The target is a nucleotidyltransferase family protein from Desulfonatronovibrio magnus.

Target sequence: MEREHLLTVLREQKPYLRTRFNINKIGLFGSHAKGLADDSSDIDVVVELNSPLGFKFMELCEYLEDVLGGKVDVLTSDGVKQIRLPEIADSIEKETTYV

Starting nanobody, numbered sequentially along the chain: EVQLLESGGGLVQAGDSLRLSCAASGRTSGIEAMGWFRQAPGKEREFVAAIIWFYGRTYYADSVKGRFTISRDNAKNTVYLQMNSLKPEDTAIYYCAAASIASSYLLRNELYYSYWGQGTQVTVSS

Modelled complex:
């Protein structure tokens, strides 16, 4: 699936995601490193949450898989910030394309 | 802080099975994934297996696919590594690790894991 297409879909879903899941920011983080084959079929999505979702987290993940058409790994901004090495956390933020 | 406690290591013969356990305690609510790494003498630590906590999705290094199975028990905050058809080259210190992110690609790299156990020795004799 093309990166531009995924970004377009996420942008279209942003008002719903904000209303239903109270999401401040959502972005695409590419899992493909330079020339790797198709073993990374999962789509990495970074979300900034205003508050913990609880039960709705599963609903969010299932929704994103449905609209993006593939398996999705959802990373939260809080989870990224808890990565032990700050430069690794900063790299993820730098590589994320927010819509 | 999260504390990880591995158990189940030991000495076995080639072809045997062994089950490792890793219990997580402390502030476990931030754990999104757990995994196993191993380090043989004179080698770099390498990825073995990981599980995404919420989904239960599992990922394996090619060298252990079909022989090792990672699983979890949510009620006990415990992850397991079932190691079947063990070979002498599986001899290593096995480390449990936990991460606050759930990216299957990133979780093959030890740098994305924030918490580590002390390790448990697995020795496979021929």
């Amino acid at each position: 699936m093309e990166r531009e297409h995924l970004l377009t879909v996420l942008r279209e879903q942003k008002p719903y995601l904000r209303t239903r899941f109270n999401i401040n920011k959502i972005g695409l983080f590419g899992s493909h490193a330079k020339g790797l084959a198709d073993d990374s079929s999962d789509i990495d999505v970074v979300v900034e949450l205003n508050s913990p979702l609880g039960f709705k987290f599963m609903e969010l993940c299932e929704y994103l898989e449905d609209v993006l058409g593939g398996k999705v790994d959802v990373l939260t901004s809080d989870g990224v910030k808890q990565i032990r090495l700050p430069e690794i956390a900063d790299s993820i933020e730098k590589e994320t394309t927010y819509v | 802080e999260v504390q990880l406690l591995e158990s189940g290591g030991g000495l076995v013969q080639a072809g045997d099975s062994l089950r490792l356990s890793c219990a997580a305690s402390g502030r476990t609510s931030g754990i999104e994934a757990m995994g196993w790494f191993r380090q043989a003498p004179g080698k770099e630590r390498e990825f073995v297996a990981a599980i995404i906590w919420f989904y239960g999705r599992t990922y394996y290094a090619d060298s252990v696919k079909g022989r090792f199975t990672i699983s979890r028990d949510n009620a006990k905050n415990t992850v397991y590594l079932q190691m079947n058809s063990l070979k002498p080259e599986d001899t290593a210190i096995y480390y449990c690790a936990a991460a606050s992110i759930a990216s299957s690609y990133l979780l093959r790299n030890e740098l994305y894991y924030s918490y580590w156990g002390q390790g448990t020795q697995v020795t496979v004799s021929s």

All structures and outcomes here are computed, not measured, and real binding may differ.

## Position 59

With leucine in place of the binder's Tyr59, predicted binding is essentially unchanged. The tyrosine's hydrogen bond to target Asp42 disappears and leucine finds no lasting contact, so that bond seems dispensable. The parent sequence is retained.

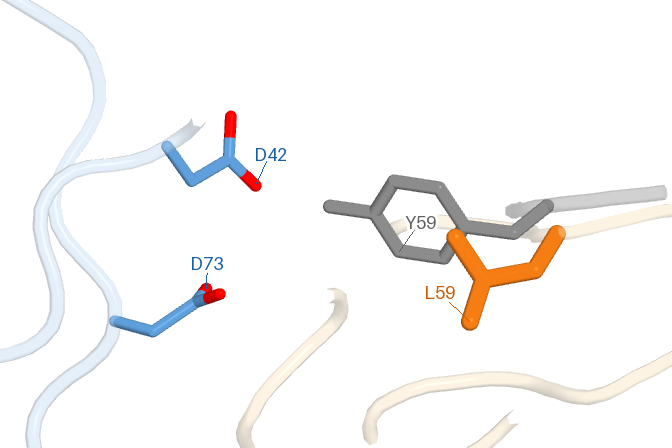
Leucine in place of Tyr59 near target Asp42 and Asp73, with the old side chain gray, the new one orange and target residues blue. Only one of the repeated predictions is pictured each time, with dashes for its possible hydrogen bonds; a bond that most other predictions lack is treated as absent in the text.

## Positions 30, 55, 104 and 105

Glutamate in place of Gly30, glycine in place of both Tyr55 and Ser104, and isoleucine in place of Tyr105 greatly reduce predicted binding. No reliable complex emerges. The glycines remove side chains that pack against target Cys61 and hydrogen-bond to target Asp42 and Asp73, which may contribute.

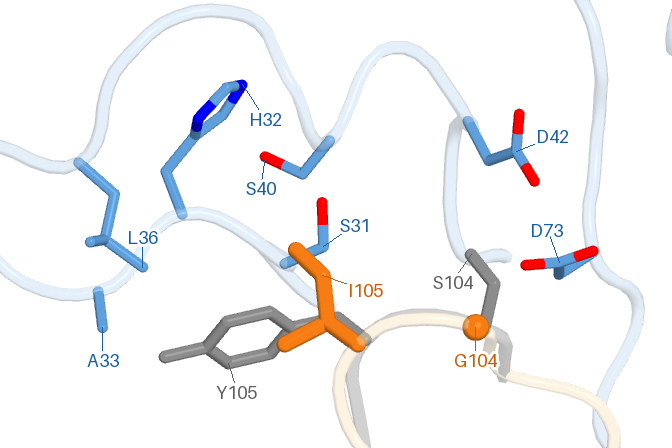
Ile105 and Gly104, overlaid on the parent's pose, near target Ser31, Asp42 and Asp73.

## Positions 54, 100, 101 and 105

This variant has asparagine in place of Phe54, phenylalanine in place of Ser100 and Tyr105, and alanine in place of Ile101. It is expected to reduce affinity sharply, and its placement is uncertain. Lost hydrophobic packing is a plausible cause: the parent's Phe54 covers target Phe57 and Met58, while Ile101 rests against target Leu75, Gly79, Val80 and Ile83.

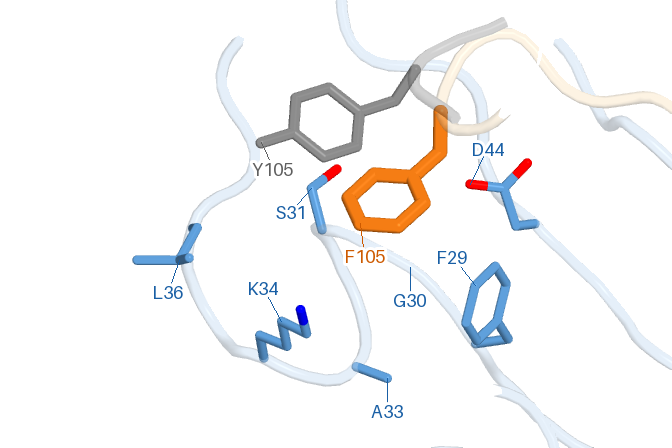
Phenylalanine in place of Tyr105 near target Phe29, Ser31 and Lys34.

## Glutamate at 114

Glutamate in place of Ser114 greatly reduces predicted binding. This CDR3 serine hydrogen-bonds to the backbone of target Gln82 and Arg84. Glutamate is longer and cannot donate a hydrogen bond, which may outweigh any attraction to the arginine, though the model offers no dependable pose to check.

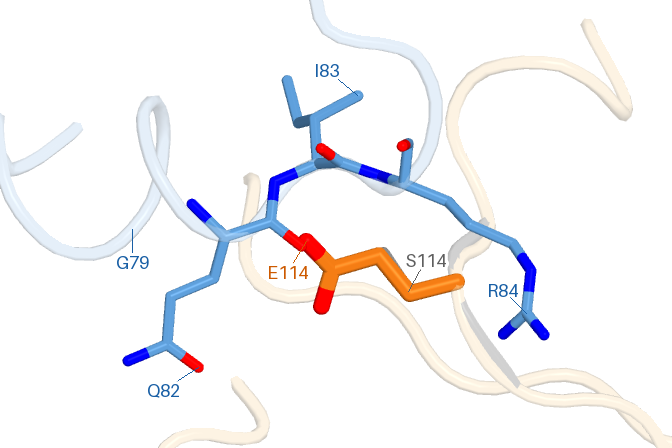
Glu114, overlaid on the parent's pose, near target Gln82, Ile83 and Arg84.

## Aspartate at 114

Aspartate in place of Ser114 is expected to reduce affinity, less severely than glutamate. The pose is again unresolved. Together, these variants suggest that this stretch of target backbone suits a small hydroxyl better than a carboxylate.

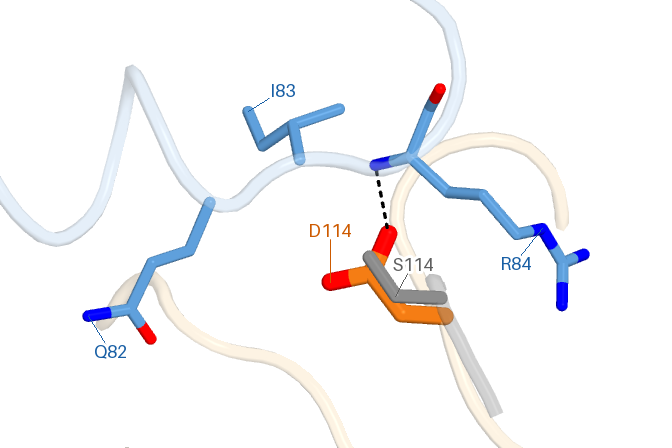
Aspartate in place of Ser114 near target Gln82, Ile83 and Arg84.

## Positions 55 and 111

With histidine in place of Tyr55 and valine in place of Leu111, predicted binding is improved. Tyr55 packs against target Cys61 and hydrogen-bonds to the Val72 backbone; histidine instead bonds to target Asp73, while the binder's Phe54 takes up the Cys61 contact. Val111 preserves leucine's packing on target Ile88. The contacts change mainly in CDR2, but neither mutation is tested alone. This variant becomes the parent sequence.

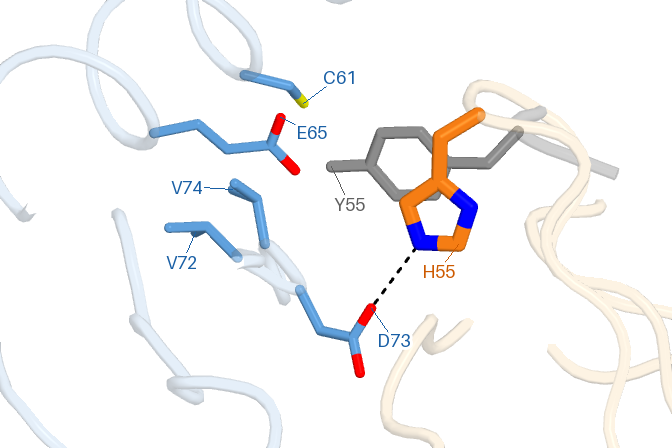
Histidine in place of Tyr55 near target Cys61, Val72 and Asp73.

## Positions 101, 102, 103 and 105

Serine in place of Ile101, valine in place of Ala102, threonine in place of Ser103 and arginine in place of Tyr105 greatly reduce predicted binding. The model cannot place this variant reliably. Serine is a poor substitute for isoleucine on the target's hydrophobic Leu75 patch, and branching at 103 might disturb the hydrogen bond to target Asp44.

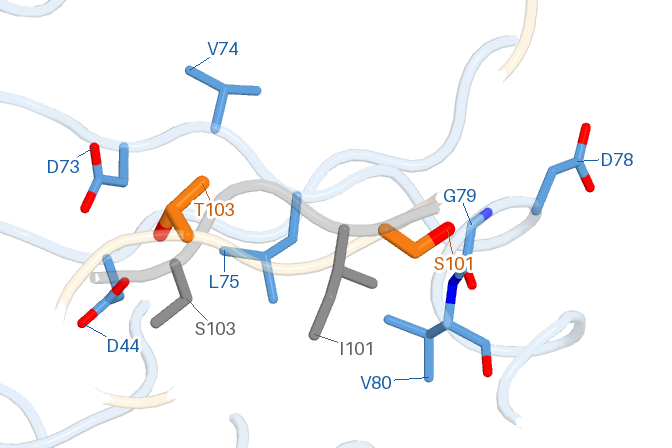
Ser101 and Thr103, overlaid on the parent's pose, near target Asp44, Leu75 and Val80.

## Position 100

Tyrosine in place of Ser100 is expected to reduce affinity. The ring still packs against target Gly79 and Gln82, but serine's hydrogen bond to the Gly79 backbone is gone, as is the salt bridge from binder Arg57 to target Asp73. A hydroxyl close to the main chain seems more useful here than bulk.

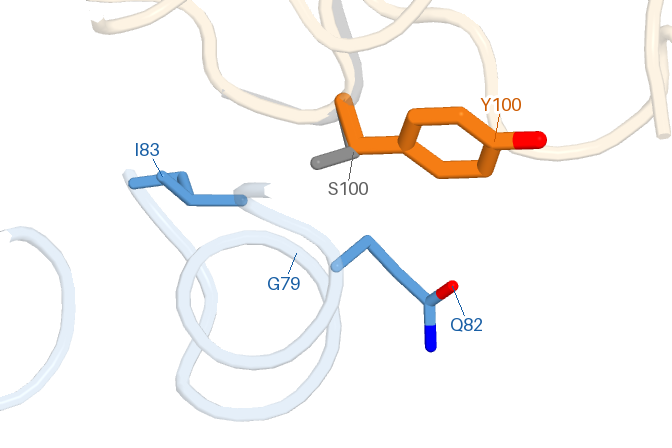
Tyrosine in place of Ser100 near target Gly79 and Gln82.

## Positions 112 and 114

With leucine in place of Tyr112 and threonine in place of Ser114, predicted binding is greatly reduced, and no trustworthy pose remains. Leucine may not reproduce tyrosine's coverage of target Ile88 and Ile92. Ser114 only grazes the target in this parent, but its earlier sensitivity leaves either mutation a possible cause.

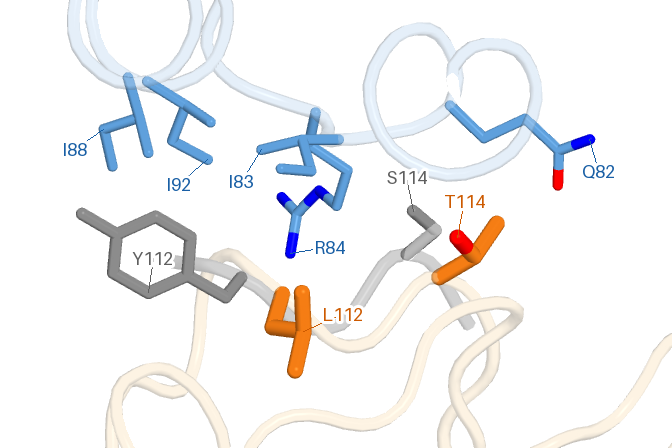
Leu112 and Thr114 near target Arg84, Ile88 and Ile92.

## Positions 100, 103, 104 and 112

Alanine in place of Ser100, threonine in place of Ser103, phenylalanine in place of Ser104 and leucine in place of Tyr112 are expected to reduce affinity greatly. The binding geometry is uncertain. Alanine and phenylalanine lack the hydroxyls that bond to target Gly79, Asp42 and Asp73, probably contributing to the loss.

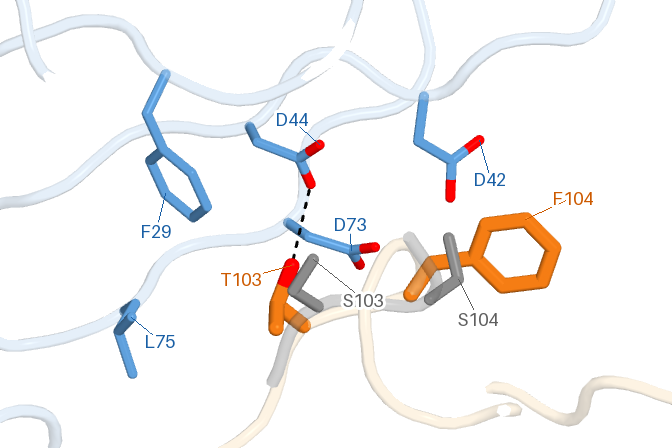
Phe104 and Thr103 near target Asp42, Asp44 and Asp73.

## Positions 101 and 103

Phenylalanine in place of Ile101 with threonine in place of Ser103 sharply reduces predicted binding. Both original residues pack against target Leu75, so larger replacements may crowd it. Without a reliable pose or separate variants, their effects cannot be untangled.

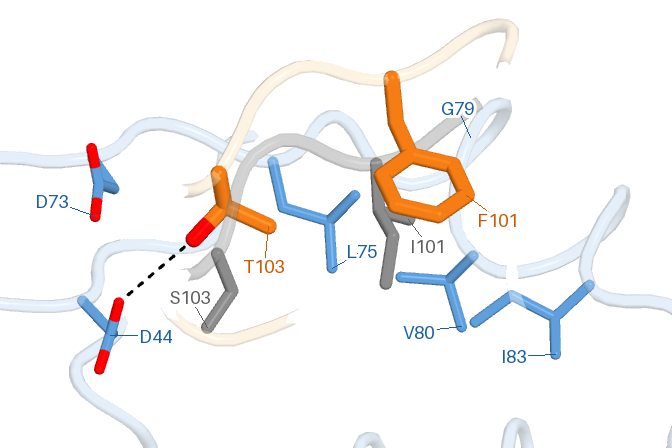
Phe101 and Thr103 near target Asp44, Leu75 and Ile83.

## Position 54

Tyrosine in place of Phe54 is expected to enhance affinity. The ring keeps its packing against target Phe57 and Cys61, and now also contacts target Val74 and hydrogen-bonds to its backbone. The added hydroxyl apparently finds a polar partner without sacrificing hydrophobic contact. This variant is the new parent sequence.

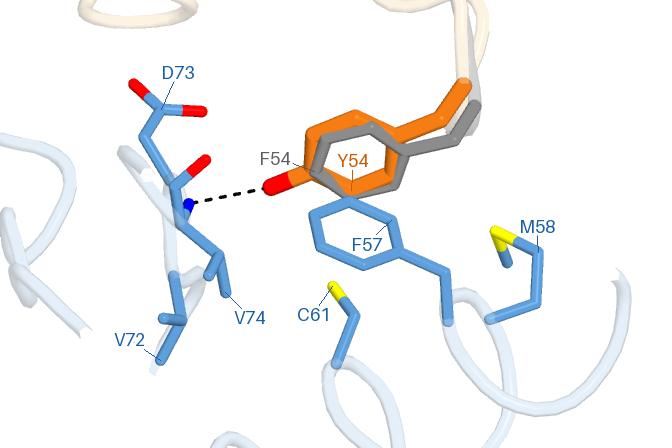
Tyrosine in place of Phe54 near target Phe57, Cys61 and Val74.

## Positions 54, 57, 103 and 106

With arginine in place of Tyr54, lysine in place of Arg57, histidine in place of Ser103 and methionine in place of Leu106, predicted binding is greatly reduced. No clear pose results. Arg54 brings charge to a hydrophobic site, and lysine may not reproduce arginine's salt bridges to target Glu65 and Asp73. Leu106's packing against target Phe29 and Ile92 is also at risk.

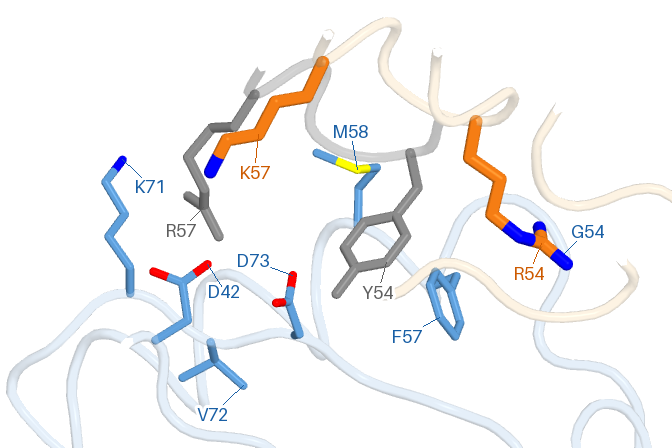
Arg54 and Lys57 of the binder near target Phe57, Met58 and Asp73.

## Position 102

Histidine in place of Ala102 is expected to reduce affinity greatly. Alanine makes only glancing contact with target Asp73, Val74 and Leu75, yet replacing it leaves no credible complex. There is probably too little room for a ring.

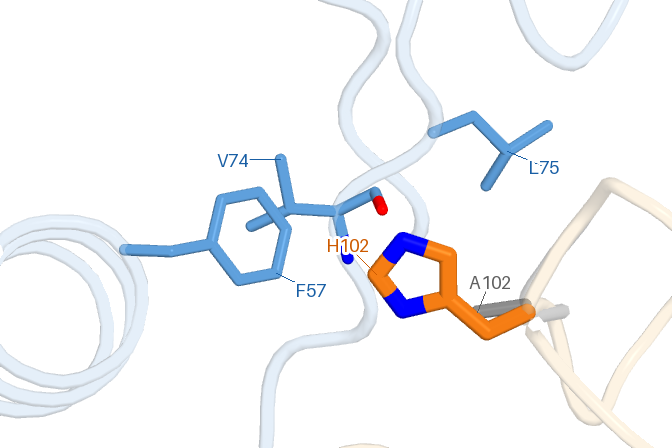
Histidine in place of Ala102 near target Phe57, Val74 and Leu75.

## Position 104

Isoleucine in place of Ser104 reduces predicted binding. The backbone hydrogen bond to target Asp73 survives, but the side-chain bonds to Asp42 and Asp73 give way to packing against Asp42. These carboxylates appear to need a polar partner.

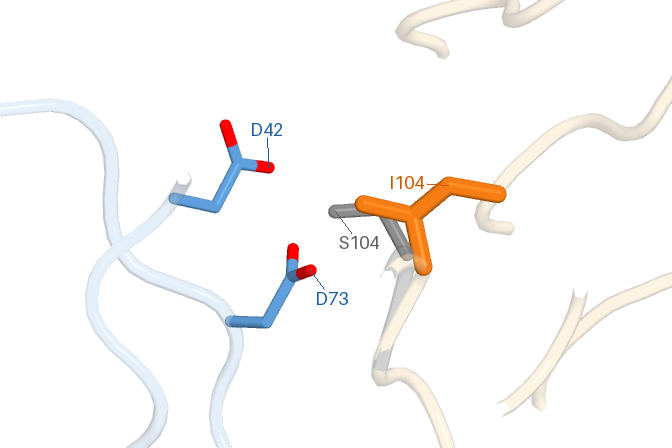
Isoleucine in place of Ser104 near target Asp42 and Asp73.

## Positions 54, 55, 57 and 103

Valine in place of Tyr54, methionine in place of His55, phenylalanine in place of Arg57 and tryptophan in place of Ser103 greatly reduce predicted binding. The pose is undetermined. Hydrophobic groups replace the partners of target Glu65, Asp73 and Asp44, likely a poor match for this acidic surface.

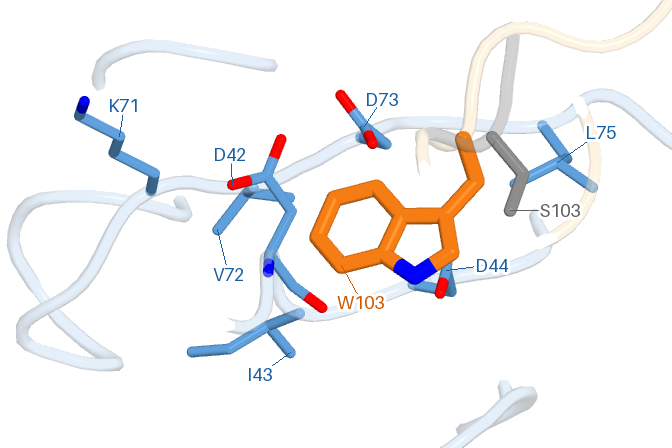
Trp103, overlaid on the parent's pose, near target Asp44, Asp73 and Leu75.

## Positions 33, 55, 100 and 105

Glycine in place of Ala33, aspartate in place of His55, phenylalanine in place of Ser100 and arginine in place of Tyr105 are expected to reduce affinity sharply. Position 33 makes no stable contact either way. Arg105 forms a salt bridge with target Asp44, but Asp55 gives up the Asp73 bond and sits near target Glu65, probably repelling it. Phe100 loses the bond to target Gly79. The binder also loses Arg57's bridge to Glu65, Tyr54's bond to Val74 and Ser103's packing on Leu75.

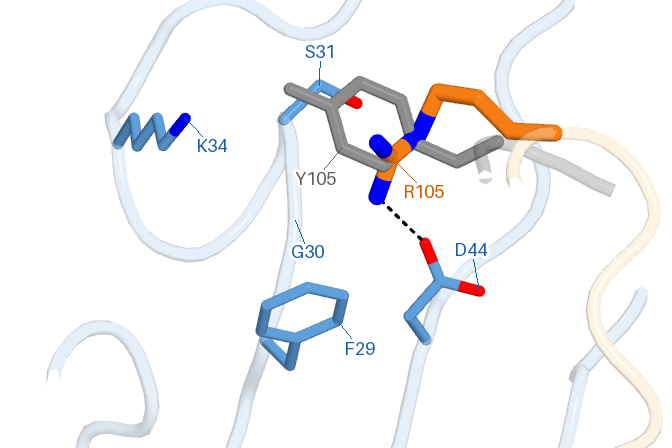
Arginine in place of Tyr105 near target Ser31, Lys34 and Asp44.

## Positions 59, 100, 104 and 105

With histidine in place of Tyr59, threonine in place of Ser100, arginine in place of Ser104 and lysine in place of Tyr105, predicted binding is improved. Arg104 forms salt bridges with target Asp42 and Asp73, despite the nearby target Lys71. Lys105 trades tyrosine's contacts with target Phe29, Gly30, Ser31 and Lys34 for a bridge to Asp44. Thr100 keeps the bond to target Gly79, while His59 drops the Asp42 bond and just brushes target Asp39.

Elsewhere, binder His55 gains packing against target Met58, and binder Arg57 lets go of target Val72 and Asp73. Better charge matching is a likely explanation, though no mutation is isolated. All four are carried forward.

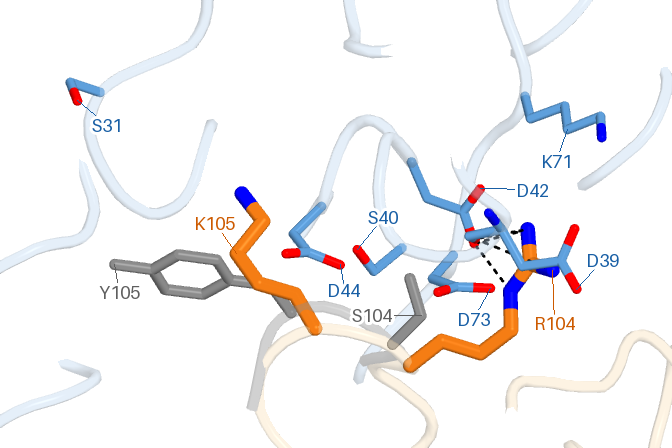
Lys105 and Arg104 near target Asp42, Asp44, Lys71 and Asp73.

## What the predictions favor

The best design combines Tyr54, His55, His59, Thr100, Arg104, Lys105 and Val111. Its predicted binding is greatly improved over the start, with moderate confidence in the modelled interface.

Final sequence: EVQLLESGGGLVQAGDSLRLSCAASGRTSGIEAMGWFRQAPGKEREFVAAIIWYHGRTHYADSVKGRFTISRDNAKNTVYLQMNSLKPEDTAIYYCAAATIASRKLLRNEVYYSYWGQGTQVTVSS

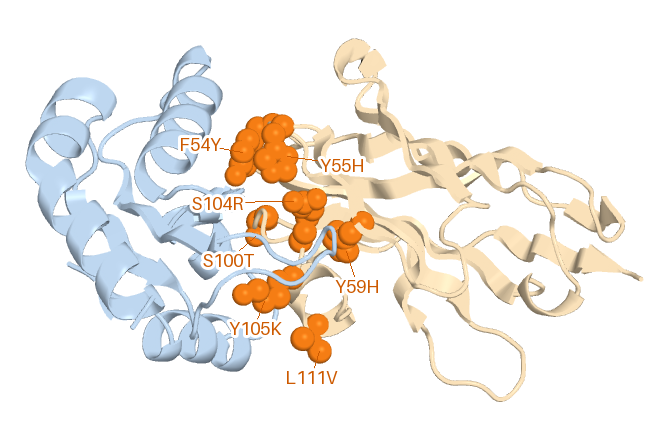
The final complex, with the target pale blue, the binder pale orange and side chains that differ from the start as orange spheres.

The predictions favor cations and hydrogen-bond donors facing the target's Asp42, Asp44, Glu65 and Asp73, supplied by binder His55, Arg57, Ser103, Arg104 and Lys105. Hydrophobic packing comes from binder Tyr54 against target Phe57, Cys61 and Val74, Ile101 around target Leu75, and Leu106, Val111 and Tyr112 across target Phe29, Ile88 and Ile92. Tyrosine at 54 and small hydroxyl side chains at 100 and 114 suit the exposed target backbone, while 59 tolerates change.

Single mutations argue against aromatic bulk at 100 or 102, a hydrophobic side chain at 104 and acids at 114. Combined variants suggest, less firmly, keeping Ile101, Ser103 and Tyr112 and avoiding negative charge at 55.